Side-chain swaps in a minibinder against shikimate kinase

The surface this binder covers on Carnobacteriaceae shikimate kinase is mostly helical, with a short stretch of strand and several loops. Aromatic and aliphatic patches lie among many acidic side chains and some lysines and arginines. The binder has 67 residues and meets this surface with an N-terminal loop, two helices and the loop between them.

Target sequence: MKTNIVLIGMTGSGKSSVGKLLSQQLDLPFRDMDLFIEQLTNQSIPELFEVSEAYFRAIETEACAELAAKETYAVISCGGGVVLNPENIQALRKTGWIVFIDRPIEHIIKDIEIAHRPLLKEGKNKLYQLHEERFSLYQKAADFRVENQSDLEDVLNEIKHHLPEIIAHKRRR

Starting binder: DDDVDADDYSGTMSPRMRRRIERLKEEYVLPDGKPKPEYAKEASIGYNADYELYTYENEEDQRRRAQ

Predicted complex (target, then binder):
């Protein structure tokens, strides 16, 4: 049964902010996949990537399977690369309604530039390329897509309006 | 406010999961903590926006916690 709400999207799309607020408004626990991974390994996400991306992705797949199997009626926020291995989405979909938080790439890039981390031309091109490669993966994985135009209340209202009944009825109290 | 968010995972890792994580570490990492050579090349080639953003956020989190 699909009792979880699973949030996917690019890093910087607002998944954590939306997830925490949605958790509060629905009175459901919030789970952060990356924090879970850090607890599983006793290493930070950057430390895992420094070993290799493949190492991190293998751990991520195990974490997805575990949270999908153990959680019910939870809001789960996933890392931006969760869609790269189809096994992750297969596991998360078994018990979760998957929501793609779609934030325009130009907004994500602007936030990075404002944080005073100037991207080299190569770095910006990689972000655009990453977005092009992943957008169809997010779209295919998701049961529902919502645009984040930087008004979080609009995002939250759209999600709540489309909630599956099994999740909506759990929150009737 | 020191209230902990509702992301506490205490006691949720199964013995099967713990064994799987340990096997992955043995597969990718040498006993001294360095990545095995075949995976170190992959890391150096695979620049990833997620990795850069994670290192950026980790530095900010460490600064906040040190204060």
């Amino acid at each position: 049964m699909k009792t979880n709400i699973v949030l996917i999207g690019m890093t910087g799309s607002g998944k954590s902010s939306v997830g925490k607020l949605l958790s509060q408004q629905l009175d459901l626990p919030f789970r952060d996949m990356d924090l879970f991974i850090e607890q599983l390994t006793n290493q930070s996400i950057p430390e895992l990537f420094e070993v290799s991306e493949a190492y991190f992705r293998a751990i991520e797949t195990e974490a997805c399977a575990e949270l999908a199997a153990k959680e019910t009626y939870a809001v789960i926020s996933c890392g931006g690369g969760v869609v790269l291995n189809p096994e992750n989405i297969q596991a998360l979909r078994k018990t979760g309604w998957i929501v793609f938080i779609d934030r325009p790439i130009e907004h994500i890039i602007k936030d990075i530039e404002i944080a005073h981390r100037p991207l080299l031309k190569e770095g910006k091109n990689k972000l655009y390329q990453l977005h092009e490669e992943r957008f169809s993966l997010y779209q295919k994985a998701a049961d529902f897509r919502v645009e984040n135009q930087s008004d979080l209340e609009d995002v939250l209202n759209e999600i709540k309006h489309h909630l599956p009944e099994i999740i909506a009825h759990k929150r009737r109290r | 406010d020191d209230d902990v968010d509702a992301d506490d995972y205490s006691g949720t890792m199964s013995p099967r999961m713990r064994r799987r994580i340990e096997r992955l570490k043995e597969e990718y990492v040498l006993p001294d903590g360095k990545p095995k050579p075949e995976y170190a090349k992959e890391a150096s080639i695979g620049y990833n926006a997620d990795y850069e953003l994670y290192t950026y956020e980790n530095e900010e989190d460490q600064r906040r916690r040190a204060q």

All structures and outcomes here are computed from models of the interface, and none is measured.

Round 1 makes the swaps Y9T and L24D, which are predicted to impair binding. In the starting binder, Tyr9 in the N-terminal loop lies against target Arg31, Phe36 and Gln39, while Leu24 in helix 1 covers target Ala58 and Ile59. The variant cannot be placed reliably. Losing a ring and putting a charge on a nonpolar patch are both plausible causes, and the start remains the running best.

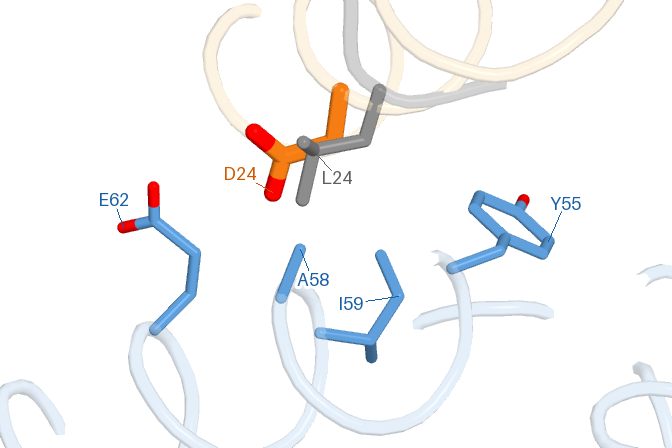
L24D beside target Tyr55, Ala58, Ile59 and Glu62, with the old side chain gray, the new one orange and the target blue. Throughout, dashed lines are the polar contacts of just the one model drawn; the text goes by what most predictions agree on, which may be fewer bonds.

Round 2, with T12Q and M17N, is expected to give a weaker binder. Binder Thr12 has a backbone hydrogen bond with target Lys70, and Met17 in helix 1 rests on target Leu40, Glu62 and Glu66. The new pose is again uncertain, but a short, polar asparagine probably replaces methionine's packing poorly.

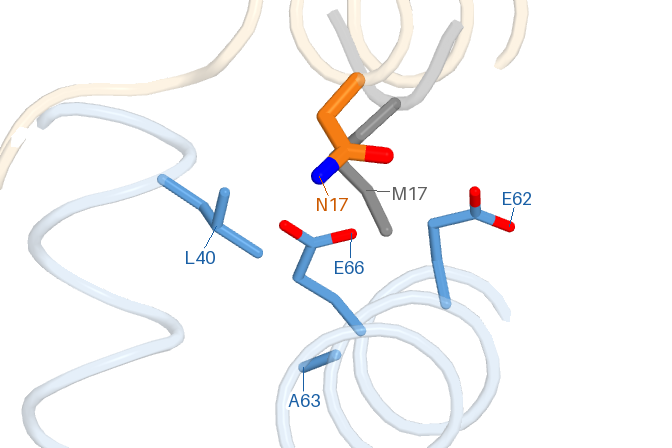
M17N near target Leu40, Glu62, Ala63 and Glu66.

In round 3, D5N and D7A leave predicted binding about the same. Binder position 5 has no lasting contact either way, and position 7 only grazes the target, so these loop charges seem to contribute little. Ties like this are not carried forward.

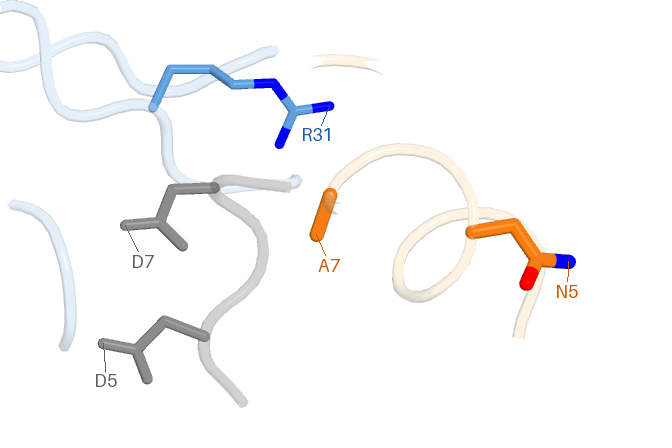
D5N and D7A near target Arg31, with the old binder laid onto the new pose.

Round 4 tries Y54R and Y56T in helix 2, with little predicted effect. Binder Tyr54 sits against target Asp34, Ile45 and Pro46, whereas arginine forms salt bridges with target Asp32 and Asp34. Binder Thr56 gives up the tyrosine's contact with target Ala115 and Arg117. The charge pairing may offset the lost packing.

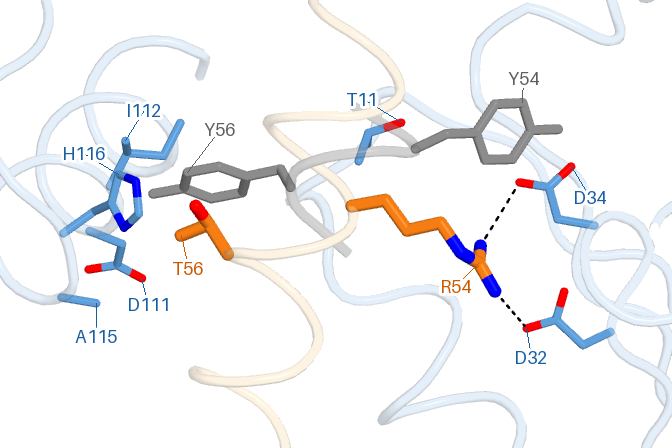
Y54R and Y56T near target Asp32, Asp34, Ala115 and His116, with the old binder laid onto the new pose.

D8L and V29I, in round 5, are also predicted to be neutral. Binder Leu8 settles against target Arg31, which the aspartate only brushed, and binder Ile29 meets target Val51 and Tyr55 just as valine does. The added nonpolar bulk brings no clear benefit.

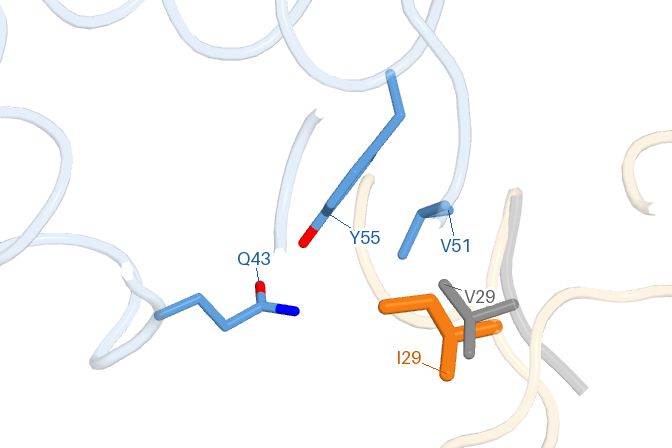
V29I beside target Gln43, Val51 and Tyr55.

Round 6 pairs Y51L with D61R and is predicted to improve binding. In helix 2, Leu51 keeps the contact with target Pro46 and Phe49 but loses Glu50. Binder Arg61 forms a salt bridge with target Glu38, where aspartate had no steady partner. That complementary charge is the likelier cause, though it is not tested alone. Both swaps enter the running best.

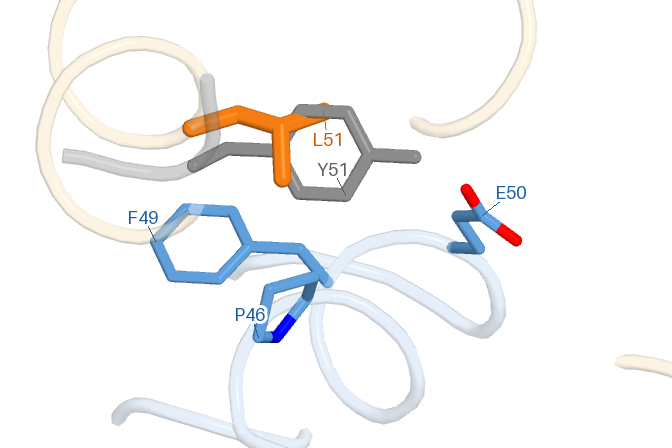
Y51L beside target Pro46, Phe49 and Glu50.

Round 7 brings V29Y and A49M, and expected binding hardly moves. Binder Tyr29 adds a hydrogen bond to target Gln43, and binder Met49 reaches beyond target Lys126 and Leu130 to Gly123 and Leu127. Contacts with target Ala58 and His116 are lost elsewhere, perhaps cancelling the gains.

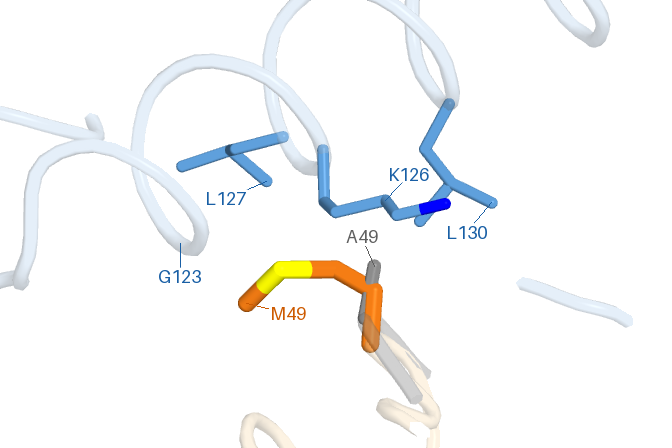
A49M among target Gly123, Lys126, Leu127 and Leu130.

Round 8 combines D7I, L51Y, Y56H and N58F, and the result is expected to be a stronger binder. Binder Ile7 lies on target Phe30, a better match for a nonpolar side chain than for aspartate, and makes a backbone hydrogen bond to target Gln39. In helix 2, the restored Tyr51 hydrogen-bonds to target Glu50, and Phe58 covers target Ser44 and Pro46, where asparagine did little. Binder His56 keeps target Ile112 but loses Asp111 and His116. The credit cannot be divided, and all four swaps are carried forward.

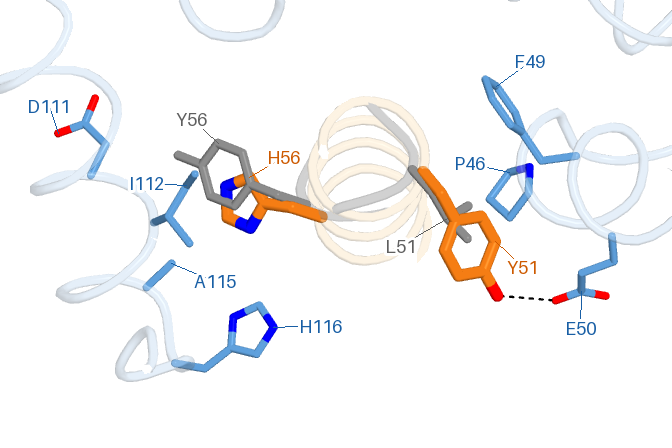
Y56H and L51Y with target Pro46, Phe49, Glu50 and Ile112.

With Y47H and H56V, round 9 makes no real difference to predicted binding. Binder His47 loses most of the tyrosine's contact with target Gly123 and Lys126, though neighboring Gly46 gains a backbone hydrogen bond to that lysine. Binder Val56 trades target Ile112 for His116. Both positions appear tolerant.

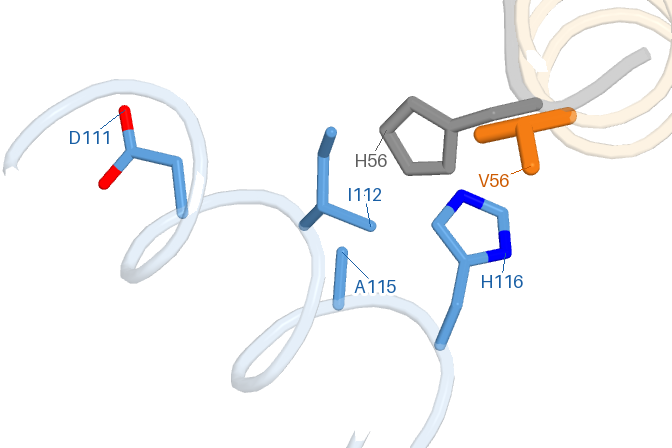
H56V near target Asp111, Ile112, Ala115 and His116.

Round 10 tests T12L, M13S, P35A and A43D, and predicted binding stays level. Binder Leu12 still meets target Phe36 and Lys70, and binder Ala35 still meets target Val51, while the binder's already marginal position 43 loses touch. Binder Ser13 sheds most of methionine's packing on target Phe36, Gln39 and Leu40. The contacts do not explain why that costs so little.

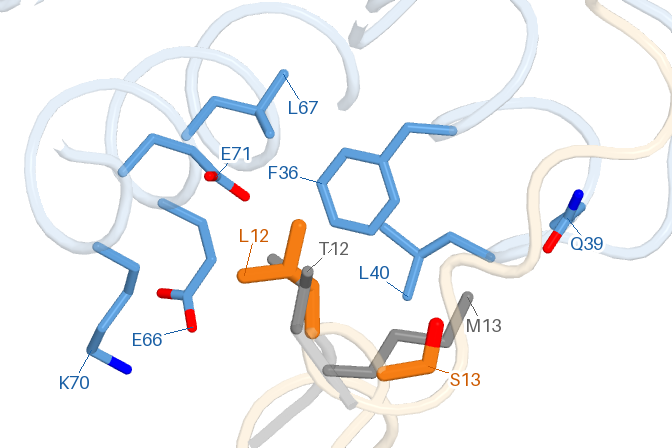
T12L and M13S beside target Phe36, Gln39, Leu40 and Lys70.

Round 11, Y9H with R61E, is predicted to impair binding severely. In the running best, Tyr9 nestles among target Arg31, Leu35, Phe36 and Gln39, with hydrogen bonds to the backbone of target Asp32 and from its own backbone to Gln39. Histidine holds none of this, and binder Val4 and Ile7 come off target Phe30 too. Binder Glu61 loses the salt bridge to target Glu38 and would presumably be repelled by it. Either swap, or both, could drive the drop.

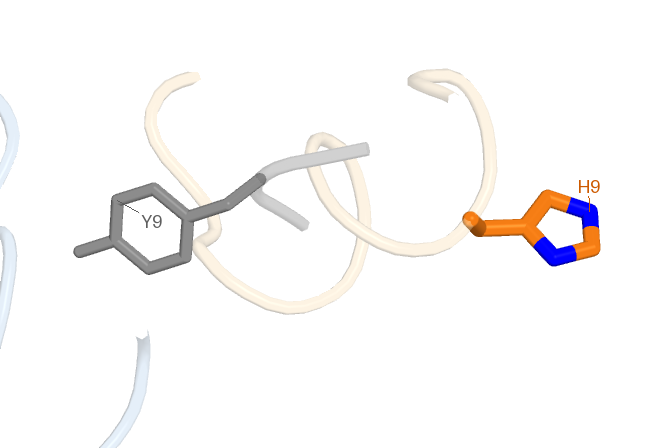
Y9H with the old binder laid onto the new pose and no target residue near enough to draw.

In round 12, T12L and E52I are predicted to improve binding. Binder Leu12 stays on target Phe36 but leaves Lys70. In helix 2, Ile52 exchanges a salt bridge with target Arg117 for packing against target Leu127, which binder Ala49 now touches as well. Binder Tyr54 also gains a hydrogen bond to target Asp34. Since T12L was part of a tie earlier, the nonpolar contact at position 52 is the more tempting explanation, but it is not isolated. This becomes the running best.

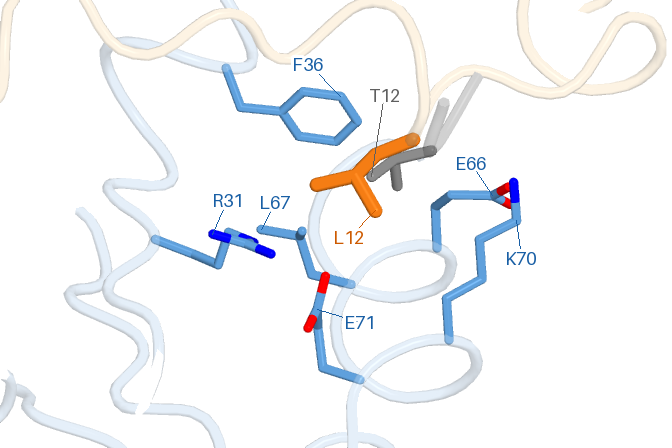
T12L near target Arg31, Phe36, Leu67 and Lys70.

Round 13 introduces Y28L and I45P, for a design expected to be a weaker binder. In helix 1, Tyr28 spans target Ala54 and Tyr55, while leucine reaches only Tyr55. Binder Pro45 gains contact with target Phe49 and Glu50, so the cost may come from reduced coverage at position 28 or from proline constraining the loop.

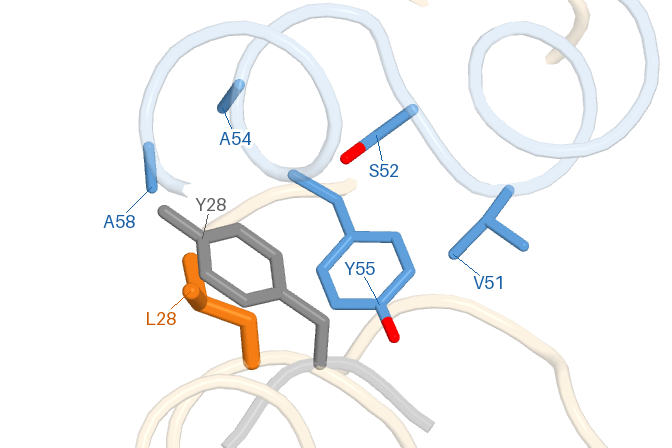
Y28L beside target Val51, Ala54, Tyr55 and Ala58.

The swaps of round 14, L12E, K25R, Y51K and E57Y, are predicted to impair binding. Binder Glu12 stays on target Phe36 and pairs with Arg31, but sits close to the like charge of target Glu71. Binder Lys51 forms a salt bridge with target Glu50 while abandoning Pro46 and Phe49, which both tyrosine and leucine covered. Binder Arg25 gains a hydrogen bond to target Gln43, and binder Tyr57 loses the one to the backbone of target Gly12. The new polar pairs apparently fail to repay these costs.

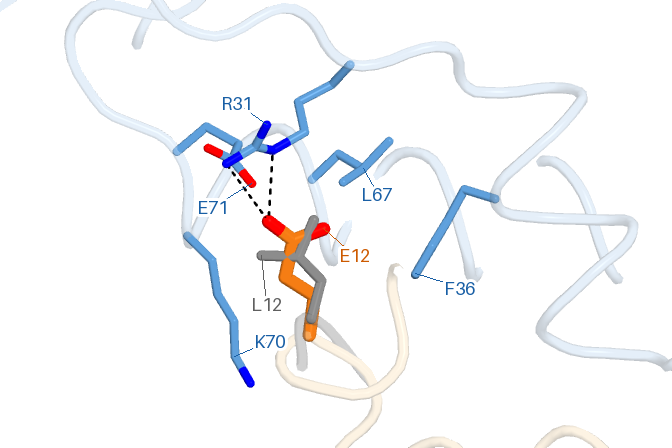
L12E among target Arg31, Phe36, Lys70 and Glu71.

Round 15 puts A49V and L53P into helix 2 and is expected to yield a far weaker binder. Binder Val49 keeps alanine's partners, target Lys126, Leu127 and Leu130. Binder Pro53 loses leucine's hold on target Thr11 and Leu127, the pose shifts, and binder Asn48 loses its hydrogen bond to target Glu53. Proline lacks the backbone NH that a helix uses, which makes it the main suspect.

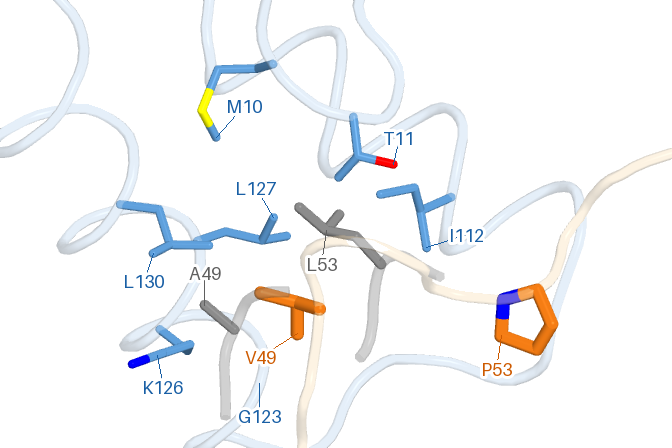
A49V and L53P near target Thr11, Lys126, Leu127 and Leu130.

Round 16 tries V4D, M13I, L24V and Y28M, leaving predicted binding essentially unchanged. Binder Asp4 lets go of target Lys20 and Phe30, while binder Ile13 keeps methionine's partners. In helix 1, Val24 touches target Tyr55 instead of Ala58 and Ile59, and Met28 covers target Ala54, Tyr55 and Ala58. Nonpolar side chains seem able to share this patch in more than one way.

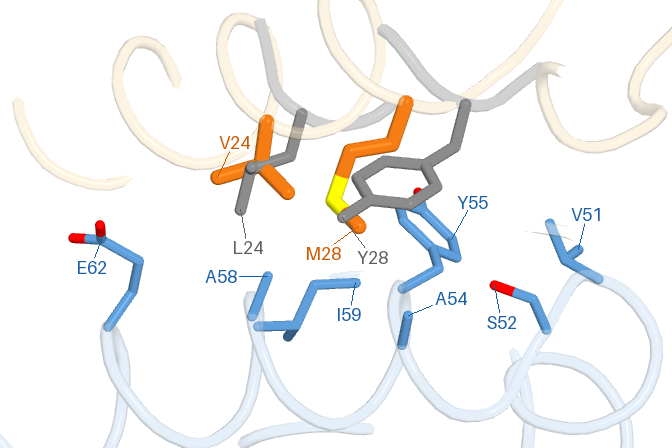
Y28M and L24V beside target Ala54, Tyr55, Ala58 and Ile59.

The best design overall comes from round 12 and is expected to be a far stronger binder than the start. It carries D7I, T12L, E52I, Y56H, N58F and D61R, with position 51 back at tyrosine.

Final binder: DDDVDAIDYSGLMSPRMRRRIERLKEEYVLPDGKPKPEYAKEASIGYNADYILYTHEFEERQRRRAQ

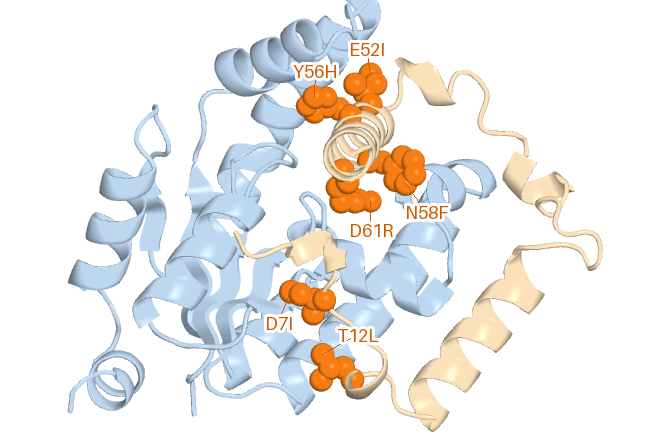
The final complex, with the target pale blue, the binder pale orange and the side chains that differ from the start as orange spheres.

The predictions favor a binder whose N-terminal loop puts Tyr9 against target Arg31, Leu35, Phe36 and Gln39, flanked by nonpolar residues at binder positions 7 and 12 for target Phe30 and Phe36. Along helix 1 they favor nonpolar side chains at 17 and 24 and a long or aromatic one at 28, covering the target from Leu40 across to Ala54 and Tyr55.

In helix 2, the preferred design has a tyrosine at 51 and a phenylalanine at 58 around target Pro46, and aliphatic residues at 52 and 53 on target Leu127. Its charges include binder Arg61 facing target Glu38, and binder Asp50, never varied, pairing with target Arg57 and Arg134. Binder positions 5, 29, 47 and 56 look more permissive. Because the swaps always come in groups, the cautions are inferences: avoid proline within helix 2, an acid at 61, smaller polar residues at 9, and polar or charged replacements for the packing side chains at 17, 24 and 51.